# Tuning a minibinder against the hydrogenase maturation factor HypA

The starting design was a 71-residue minibinder that laid its first strand alongside a strand of HypA from Bacillota, with its first helix resting against a target helix.

Target sequence: MHELSLMQGVVNLLRKSASENNVKRITKVLLVVGEMTMAVPDALQFAFESFKEEELFRDAVLEIRMEPVRGECRDCHRSFDIKDFVFLCPFCSGPNVKVASGRDLYIDYYEGD

Starting binder: NLADALRHLRVRFTIRNDRGTPKKVLINPLANGRVDAEIRDLRGRLVMRRDFPASETARVTRAMIAEVKAQ

The predicted pose of the binder on its target:
């Protein structure tokens, strides 16, 4: 499952960081989810529940923030929403567009004790 | 990759000093490959701050925590 595989990666990162910082209990995770990942928030929440049997996550709340796909033209430097994953500048019609946000899934921060 | 993700991860957690007083540890990666680590009291008052290369995070943060726990 796409979302379960993504969540396994998130949980592995959290375990490593919590171990390194001697954090015994995670209470909040803020996950930023780019629209290009095609991940469904409810499916991510469902996947996270399967890890809550582990003491580290038992009391954890997963908060998800969806991040839209935005581009920046490398020629004219304008920023714009990338609709339907069409990577063309709407101002100069060129293909020289970088993805400024919305590509990746990452943890913004976690809290614990 | 995992190591790269860890270098950008912001971490917030509570510790207690030897008197049982809670302090909040905040580890904030910076864009230039450095880390800003802070220890604050519950009112948000700064107790200690260090800026260091990301490769030193474990060593420096453990030293900061040990110092604050002894206060």
């Amino acid at each position: 499952m796409h979302e379960l595989s993504l969540m396994q990666g998130v949980v592995n990162l959290l375990r490593k960081s919590a171990s390194e910082n001697n954090v015994k209990r995670i209470t909040k995770v803020l996950l930023v989810v780019g629209e290009m990942t095609m991940a469904v928030p409810d499916a991510l929440q469902f996947a996270f529940e399967s890890f809550k049997e582990e003491e580290l996550f038992r009391d954890a709340v997963l908060e998800i923030r969806m991040e839209p796909v935005r581009g920046e033209c490398r020629d004219c430097h304008r920023s714009f929403d990338i609709k339907d994953f069409v990577f063309l500048c709407p101002f100069c019609s060129g293909p020289n567009v970088k993805v400024a946000s919305g590509r990746d899934l990452y943890i913004d921060y976690y809290e614990g004790d | 990759n995992l190591a790269d993700a860890l270098r950008h991860l912001r971490v917030r957690f509570t510790i207690r000093n030897d008197r049982g007083t809670p302090k909040k540890v905040l580890i904030n990666p910076l864009a230039n490959g450095r880390v800003d680590a802070e220890i604050r009291d519950l009112r948000g008052r700064l107790v200690m701050r260090r800026d260091f290369p990301a490769s030193e995070t474990a060593r420096v943060t453990r030293a900061m925590i040990a110092e604050v726990k002894a206060q």

Binder Arg10, Arg12 and Thr14 made backbone hydrogen bonds along the target's Asp108–Gly112 stretch, and the two arginines formed salt bridges with target Asp108 and Glu111, respectively. From the binder helix, Leu2, Ala5 and Leu6 gathered around target Leu13. Binder Leu9, in the connecting loop, lay against target Ile107 and Tyr110, while binder Phe13 reached target Asn21 and Val23.

All structures and binding outcomes here are predictions drawn from modelled interfaces, not measurements. Each mutant was built on and compared with the parent, meaning the best design up to that point.

## R10K

The modelled interface improved with R10K. In the binder's first strand, lysine kept arginine's salt bridge to target Asp108, its packing on Tyr109 and its backbone bond to Tyr110, though not the backbone bond to Asp108. A positive charge suits the neighbouring carboxylate, but the contacts don't explain why lysine did better. This mutant became the parent.

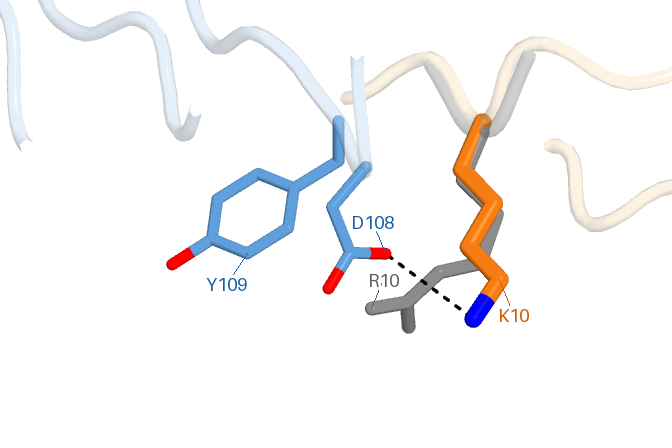
R10K beside target Asp108 and Tyr109, with the old side chain gray, the new one orange and target residues blue. The close-ups each come from a single predicted structure, whose polar contacts are dashed; the text goes by what most predictions agree on, which may be fewer bonds.

## L9E/R12Q

L9E/R12Q was predicted to be strongly deleterious, and no reliable pose emerged. Glutamate put a charge where binder Leu9 had covered target Ile107 and Tyr110, while glutamine removed the charge that had paired with target Glu111. Either could have been responsible.

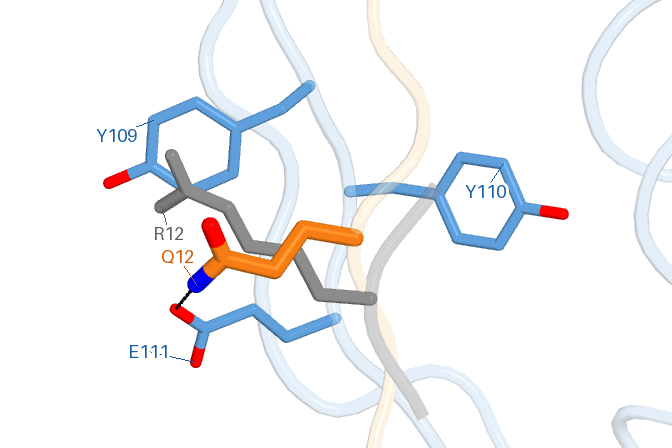
R12Q with target Tyr109, Tyr110 and Glu111.

## L6D/K24H

With L6D/K24H, the modelled interface deteriorated sharply. Binder Leu6 had packed against target Leu13, Lys16 and Ser17, and Lys24, in the binder's second strand, had formed a salt bridge with target Glu111. Neither new residue held a consistent contact, and the binder shifted. Aspartate is a poor substitute for a nonpolar surface, and histidine is shorter than lysine and mostly uncharged, so both plausibly hurt.

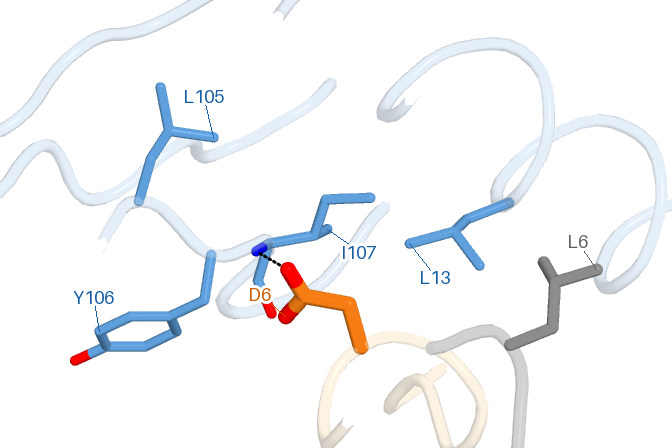
L6D with target Leu13, Leu105, Tyr106 and Ile107, the old binder overlaid on the new pose.

## R12K

R12K was predicted to be highly deleterious. Lysine preserved the backbone bonds to target Tyr110 and Gly112 and the packing on Tyr109 and Glu111, but lost the Glu111 salt bridge. Charge alone was apparently insufficient: arginine's longer reach and flat guanidinium group may fit this surface better.

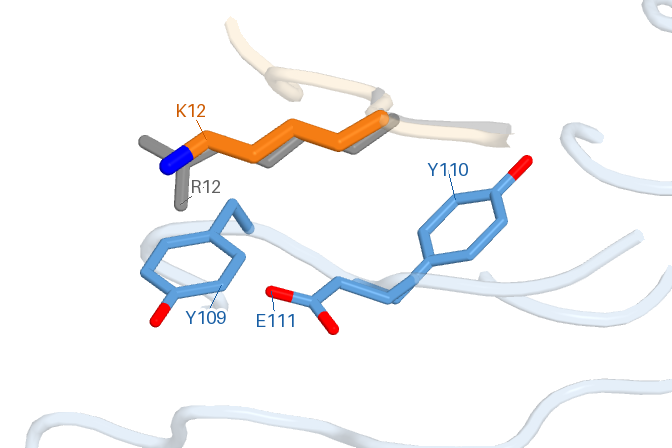
R12K next to target Tyr109, Tyr110 and Glu111.

## V11G/I27Q

The modelled interface deteriorated badly with V11G/I27Q, leaving no trustworthy pose. Binder Val11 had packed on target Tyr110, whereas Ile27, in the binder's second strand, only grazed target Asn21. Glycine removes a packing side chain and loosens a strand, and the polar glutamine may have disturbed the binder's own packing.

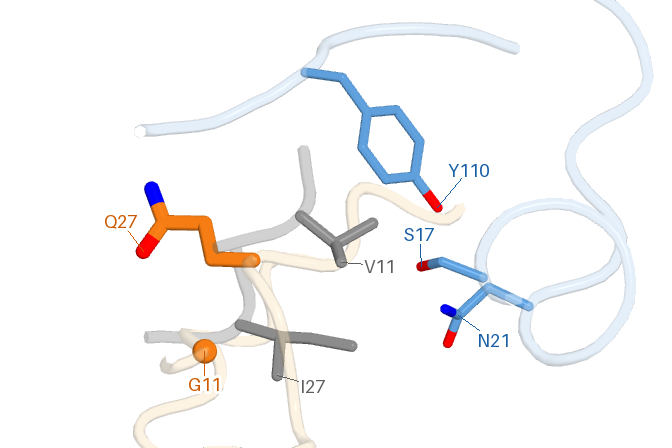
V11G/I27Q overlaid on the earlier design's pose, with target Ser17, Asn21 and Tyr110.

## L6F/L9Y

L6F/L9Y was predicted to be very deleterious. Binder Tyr9 kept leucine's contacts with target Ile107 and Tyr110, added Leu13 and Ser17, and hydrogen-bonded to the Leu13 backbone. However, the pose moved, and binder Phe6 left the target's Leu13/Lys16/Ser17 patch for Val10, Leu105 and Tyr106. The two rings were probably too bulky for the original arrangement.

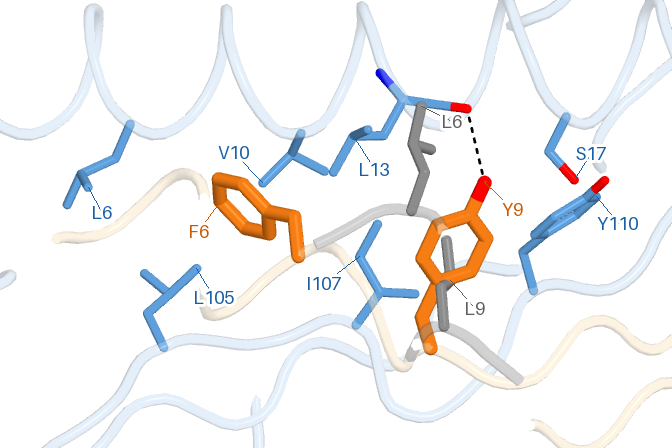
L6F/L9Y with target Val10, Leu13, Ser17, Leu105, Ile107 and Tyr110, the old binder overlaid on the new pose.

## V11Y/I27L

V11Y/I27L made the modelled interface deteriorate severely, and the binder could not be placed with confidence. Tyrosine may have overfilled the space valine occupied against target Tyr110, although an effect of leucine at binder position 27 cannot be excluded.

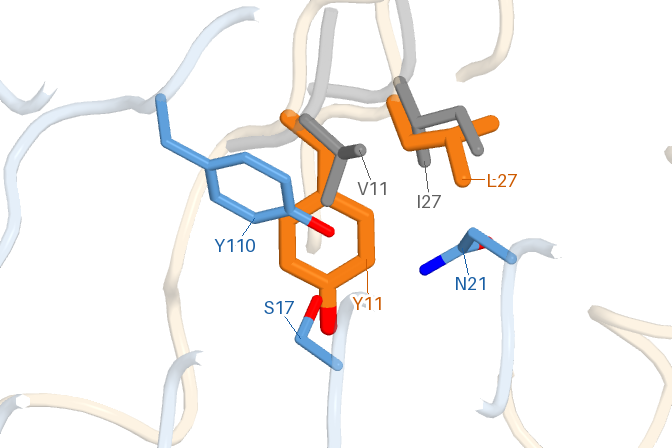
V11Y/I27L near target Ser17, Asn21 and Tyr110.

## V11T

On its own, V11T was predicted to be deleterious. Threonine has nearly valine's shape and still packed on target Tyr110. It swaps a methyl for a hydroxyl, though, and no new hydrogen bond to the target appeared, which suggests this spot prefers a nonpolar side chain.

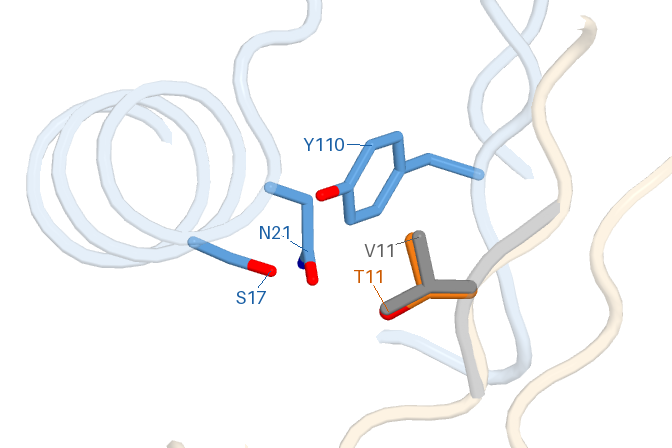
V11T with target Ser17, Asn21 and Tyr110.

## A5N/L9I

A5N/L9I was predicted to be beneficial. In the binder helix, Ala5 had touched only target Leu13; asparagine also reached Tyr106 and Ile107 and hydrogen-bonded to the Ile107 backbone. Binder Ile9 retained leucine's packing on target Ile107 and Tyr110. Binder Leu2 gained target Gly9 and Leu105, while binder Thr14 lost its backbone bond to target Gly112.

An amide is well suited to an exposed strand backbone, but the two replacements were not tested separately. Both were carried forward.

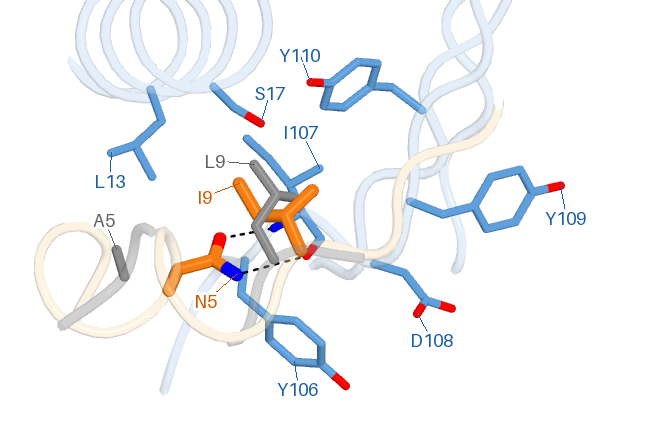
A5N/L9I among target Leu13, Ser17, Tyr106, Ile107 and Tyr110.

## N5D/I9Y

The modelled interface deteriorated drastically with N5D/I9Y, and no dependable pose remained. Aspartate lacks asparagine's side-chain donor, the likely partner for the target's Ile107 backbone. Tyrosine also brought a large ring to binder position 9, so the cause remained ambiguous.

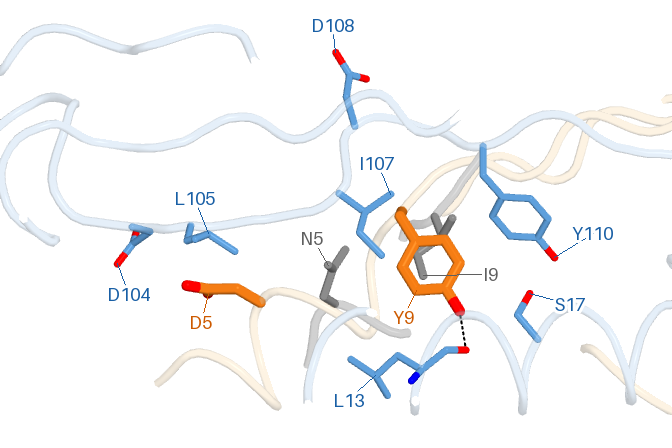
N5D/I9Y with target Leu13, Asp104, Leu105, Ile107, Asp108 and Tyr110.

## N5M/V11I

N5M/V11I was predicted to be strongly deleterious. Binder Met5 touched only target Leu13, giving up Tyr106, Ile107 and the hydrogen bond. Binder Ile11 added target Asn21 to its Tyr110 contact, but binder Leu2 lost target Gly9 and Leu105. Losing the polar anchor is one plausible cause, and extra bulk at position 11 is another.

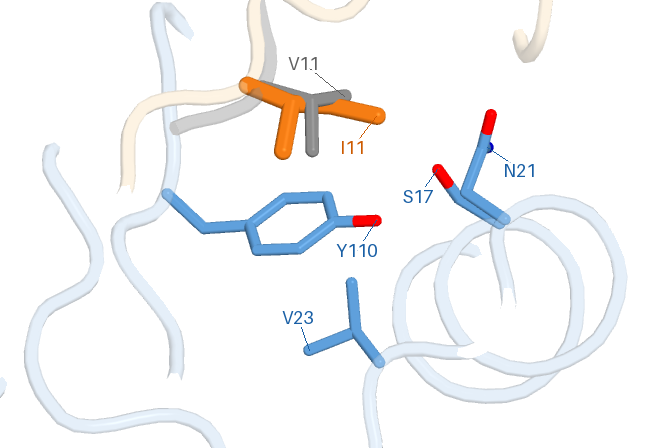
V11I beside target Ser17, Asn21, Val23 and Tyr110.

## N5F/R12Y

Under N5F/R12Y, the modelled interface deteriorated greatly. Binder Phe5 packed on target Leu13 and Leu105 but could not supply asparagine's hydrogen bond. Binder Tyr12 kept its backbone pairing and target Tyr109 contact while losing Glu111, and binder Lys10 lost its salt bridge to target Asp108. A new hydrogen bond from binder Arg62 to target Asn22 evidently did not compensate.

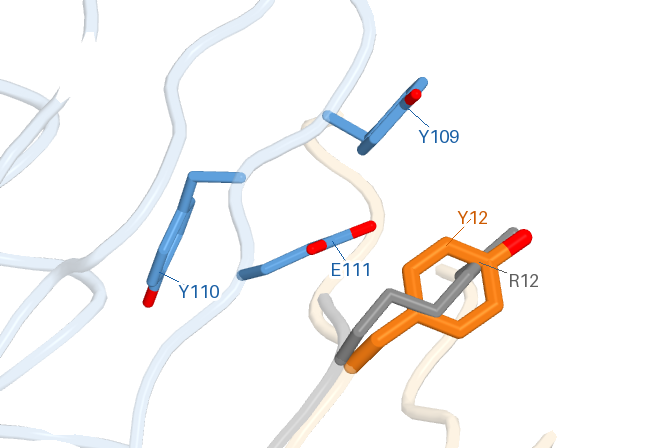
R12Y with target Tyr109, Tyr110 and Glu111.

## L2V/R12S

L2V/R12S was predicted to be deleterious. Binder Val2 exchanged target Leu13 for Leu6, and the binder's N-terminus gained backbone bonds to target Leu105, but binder Asn5 lost its packing. Binder Ser12 kept only its backbone bonds, presumably being too short to cover target Tyr109 and Glu111.

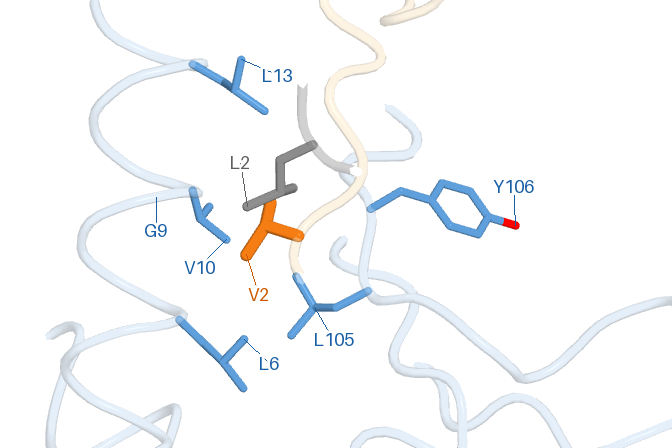
L2V among target Leu6, Gly9, Val10, Leu13, Leu105 and Tyr106.

## I9M/K10A

The modelled interface deteriorated with I9M/K10A. Binder Met9 still packed on target Ile107 and Tyr110, and Ala10 kept the strand pairing but gave up the salt bridge to target Asp108. Binder Arg12 regained its bridge to target Glu111, which the parent lacked. The missing lysine charge or methionine's flexibility may have outweighed that gain.

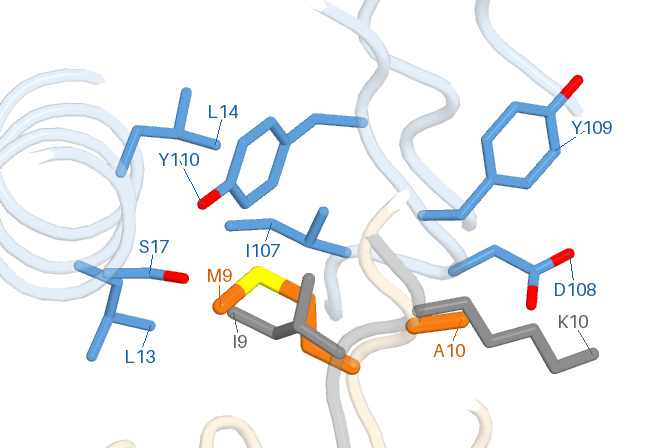
I9M/K10A with target Leu13, Ile107, Asp108, Tyr109 and Tyr110.

## K10A/V11T

K10A/V11T was predicted to be severely deleterious. Alanine again removed the salt bridge to target Asp108, and threonine, now touching target Asn21 as well as Tyr110, brought back the hydroxyl that had fared poorly alone. Binder Asn5 also lost target Leu13. The penalties may have added up, even with the strand's backbone bonds intact.

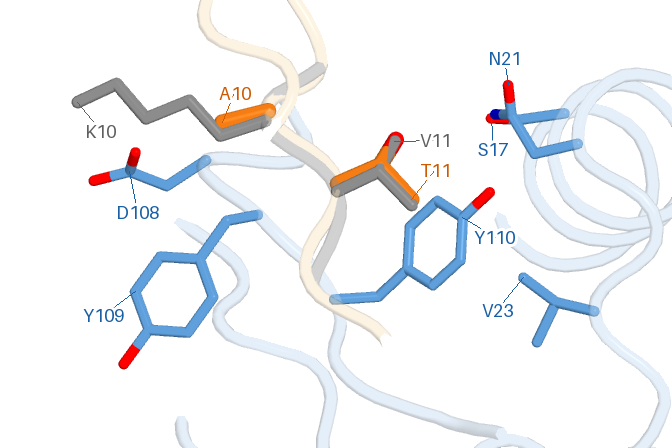
K10A/V11T with target Asn21, Asp108, Tyr109 and Tyr110.

## N5H/L6M

With N5H/L6M, the modelled interface deteriorated markedly. Binder His5 reproduced asparagine's contacts, including the bond to the target's Ile107 backbone, and binder Met6 kept leucine's partners while adding target Glu20. Binder Leu2 lost target Gly9 and Leu105, but the contacts otherwise do little to explain so large a drop.

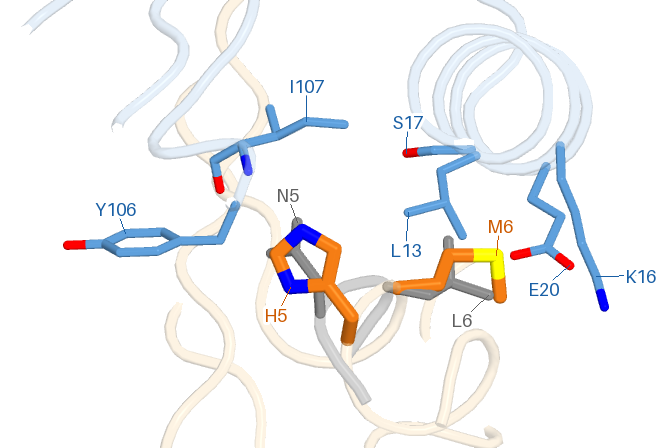
N5H/L6M with target Leu13, Lys16, Ser17, Glu20, Tyr106 and Ile107.

## I9F

I9F was predicted to be deleterious. The ring reached target Leu13 and Ser17 in addition to Ile107 and Tyr110, but binder Asn5 lost Leu13 and binder Leu6 lost Ser17. Phenylalanine seems to have crowded out its neighbours, in keeping with both mutants that carried tyrosine here.

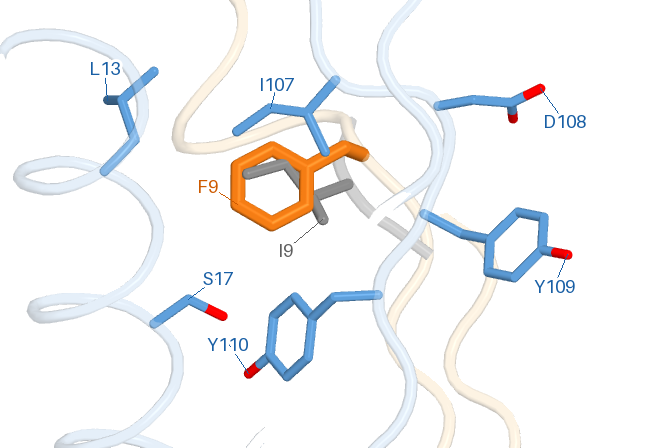
I9F with target Leu13, Ser17, Ile107 and Tyr110.

## V11P/F13R

The modelled interface improved with V11P/F13R. Binder Pro11 packed on target Asn21 as well as Tyr110. Binder Phe13 had lain against target Val23 and Gly112; arginine kept Val23, added Asn22 and hydrogen-bonded to the Asn21 backbone. Binder Thr14 recovered its bond to target Gly112, and binder Lys24 paired with target Glu111.

Proline is compact and nonpolar, and arginine can donate to the free carbonyls at a helix end, so either could have helped. Both were kept.

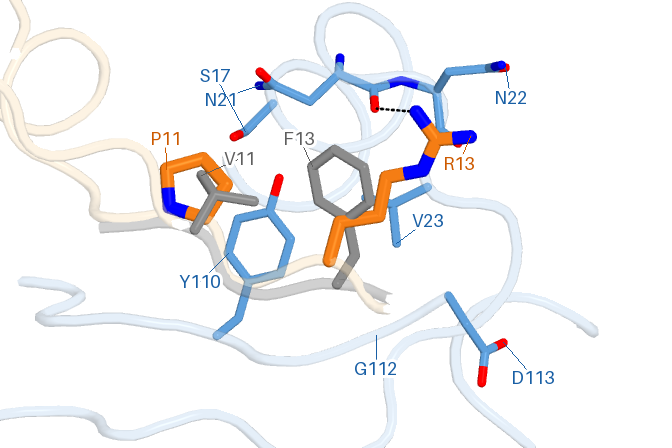
V11P/F13R with target Asn21, Asn22, Val23, Tyr110 and Gly112.

## The resulting design and what HypA wants

The best design overall was A5N/L9I/R10K/V11P/F13R. Its modelled interface was confident and greatly improved over the start.

Final binder: NLADNLRHIKPRRTIRNDRGTPKKVLINPLANGRVDAEIRDLRGRLVMRRDFPASETARVTRAMIAEVKAQ

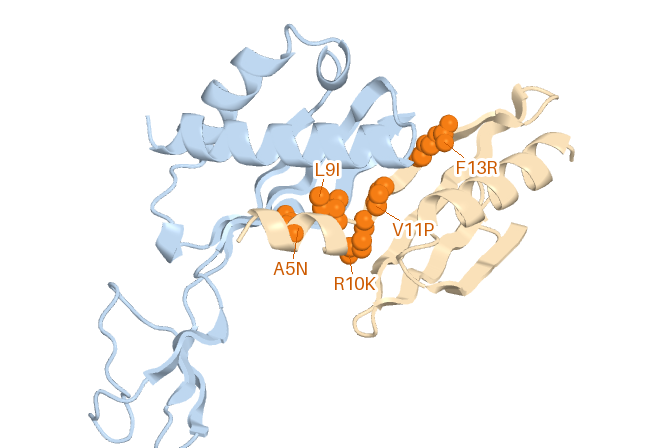
The final complex, with the target pale blue, the binder pale orange and side chains that differ from the start as orange spheres.

The predictions favor a binder strand that pairs through positions 10, 12 and 14 with the backbone of target Asp108, Tyr110 and Gly112. Its side chains matter too: lysine at 10 facing target Asp108, and arginine at 12 beside target Glu111, even though binder Lys24 supplied that salt bridge in the final model.

Around target Leu13, Ile107 and Tyr110, the models prefer modest nonpolar side chains: leucine at binder positions 2 and 6, isoleucine or leucine at 9, and proline or valine at 11. Hydrogen-bond donors appear useful at the edges, with binder Asn5 reaching the target's Ile107 backbone and binder Arg13 its Asn21 backbone, though each arrived with a second replacement.

The predictions argue against aromatic rings at binder position 9, a hydroxyl at 11 and replacing Arg12, even with lysine. On the weaker evidence of paired replacements, they also disfavor acidic residues at 5, 6 or 9, larger side chains at 5, 6 or 11, glycine at 11 and removing the charge at 10.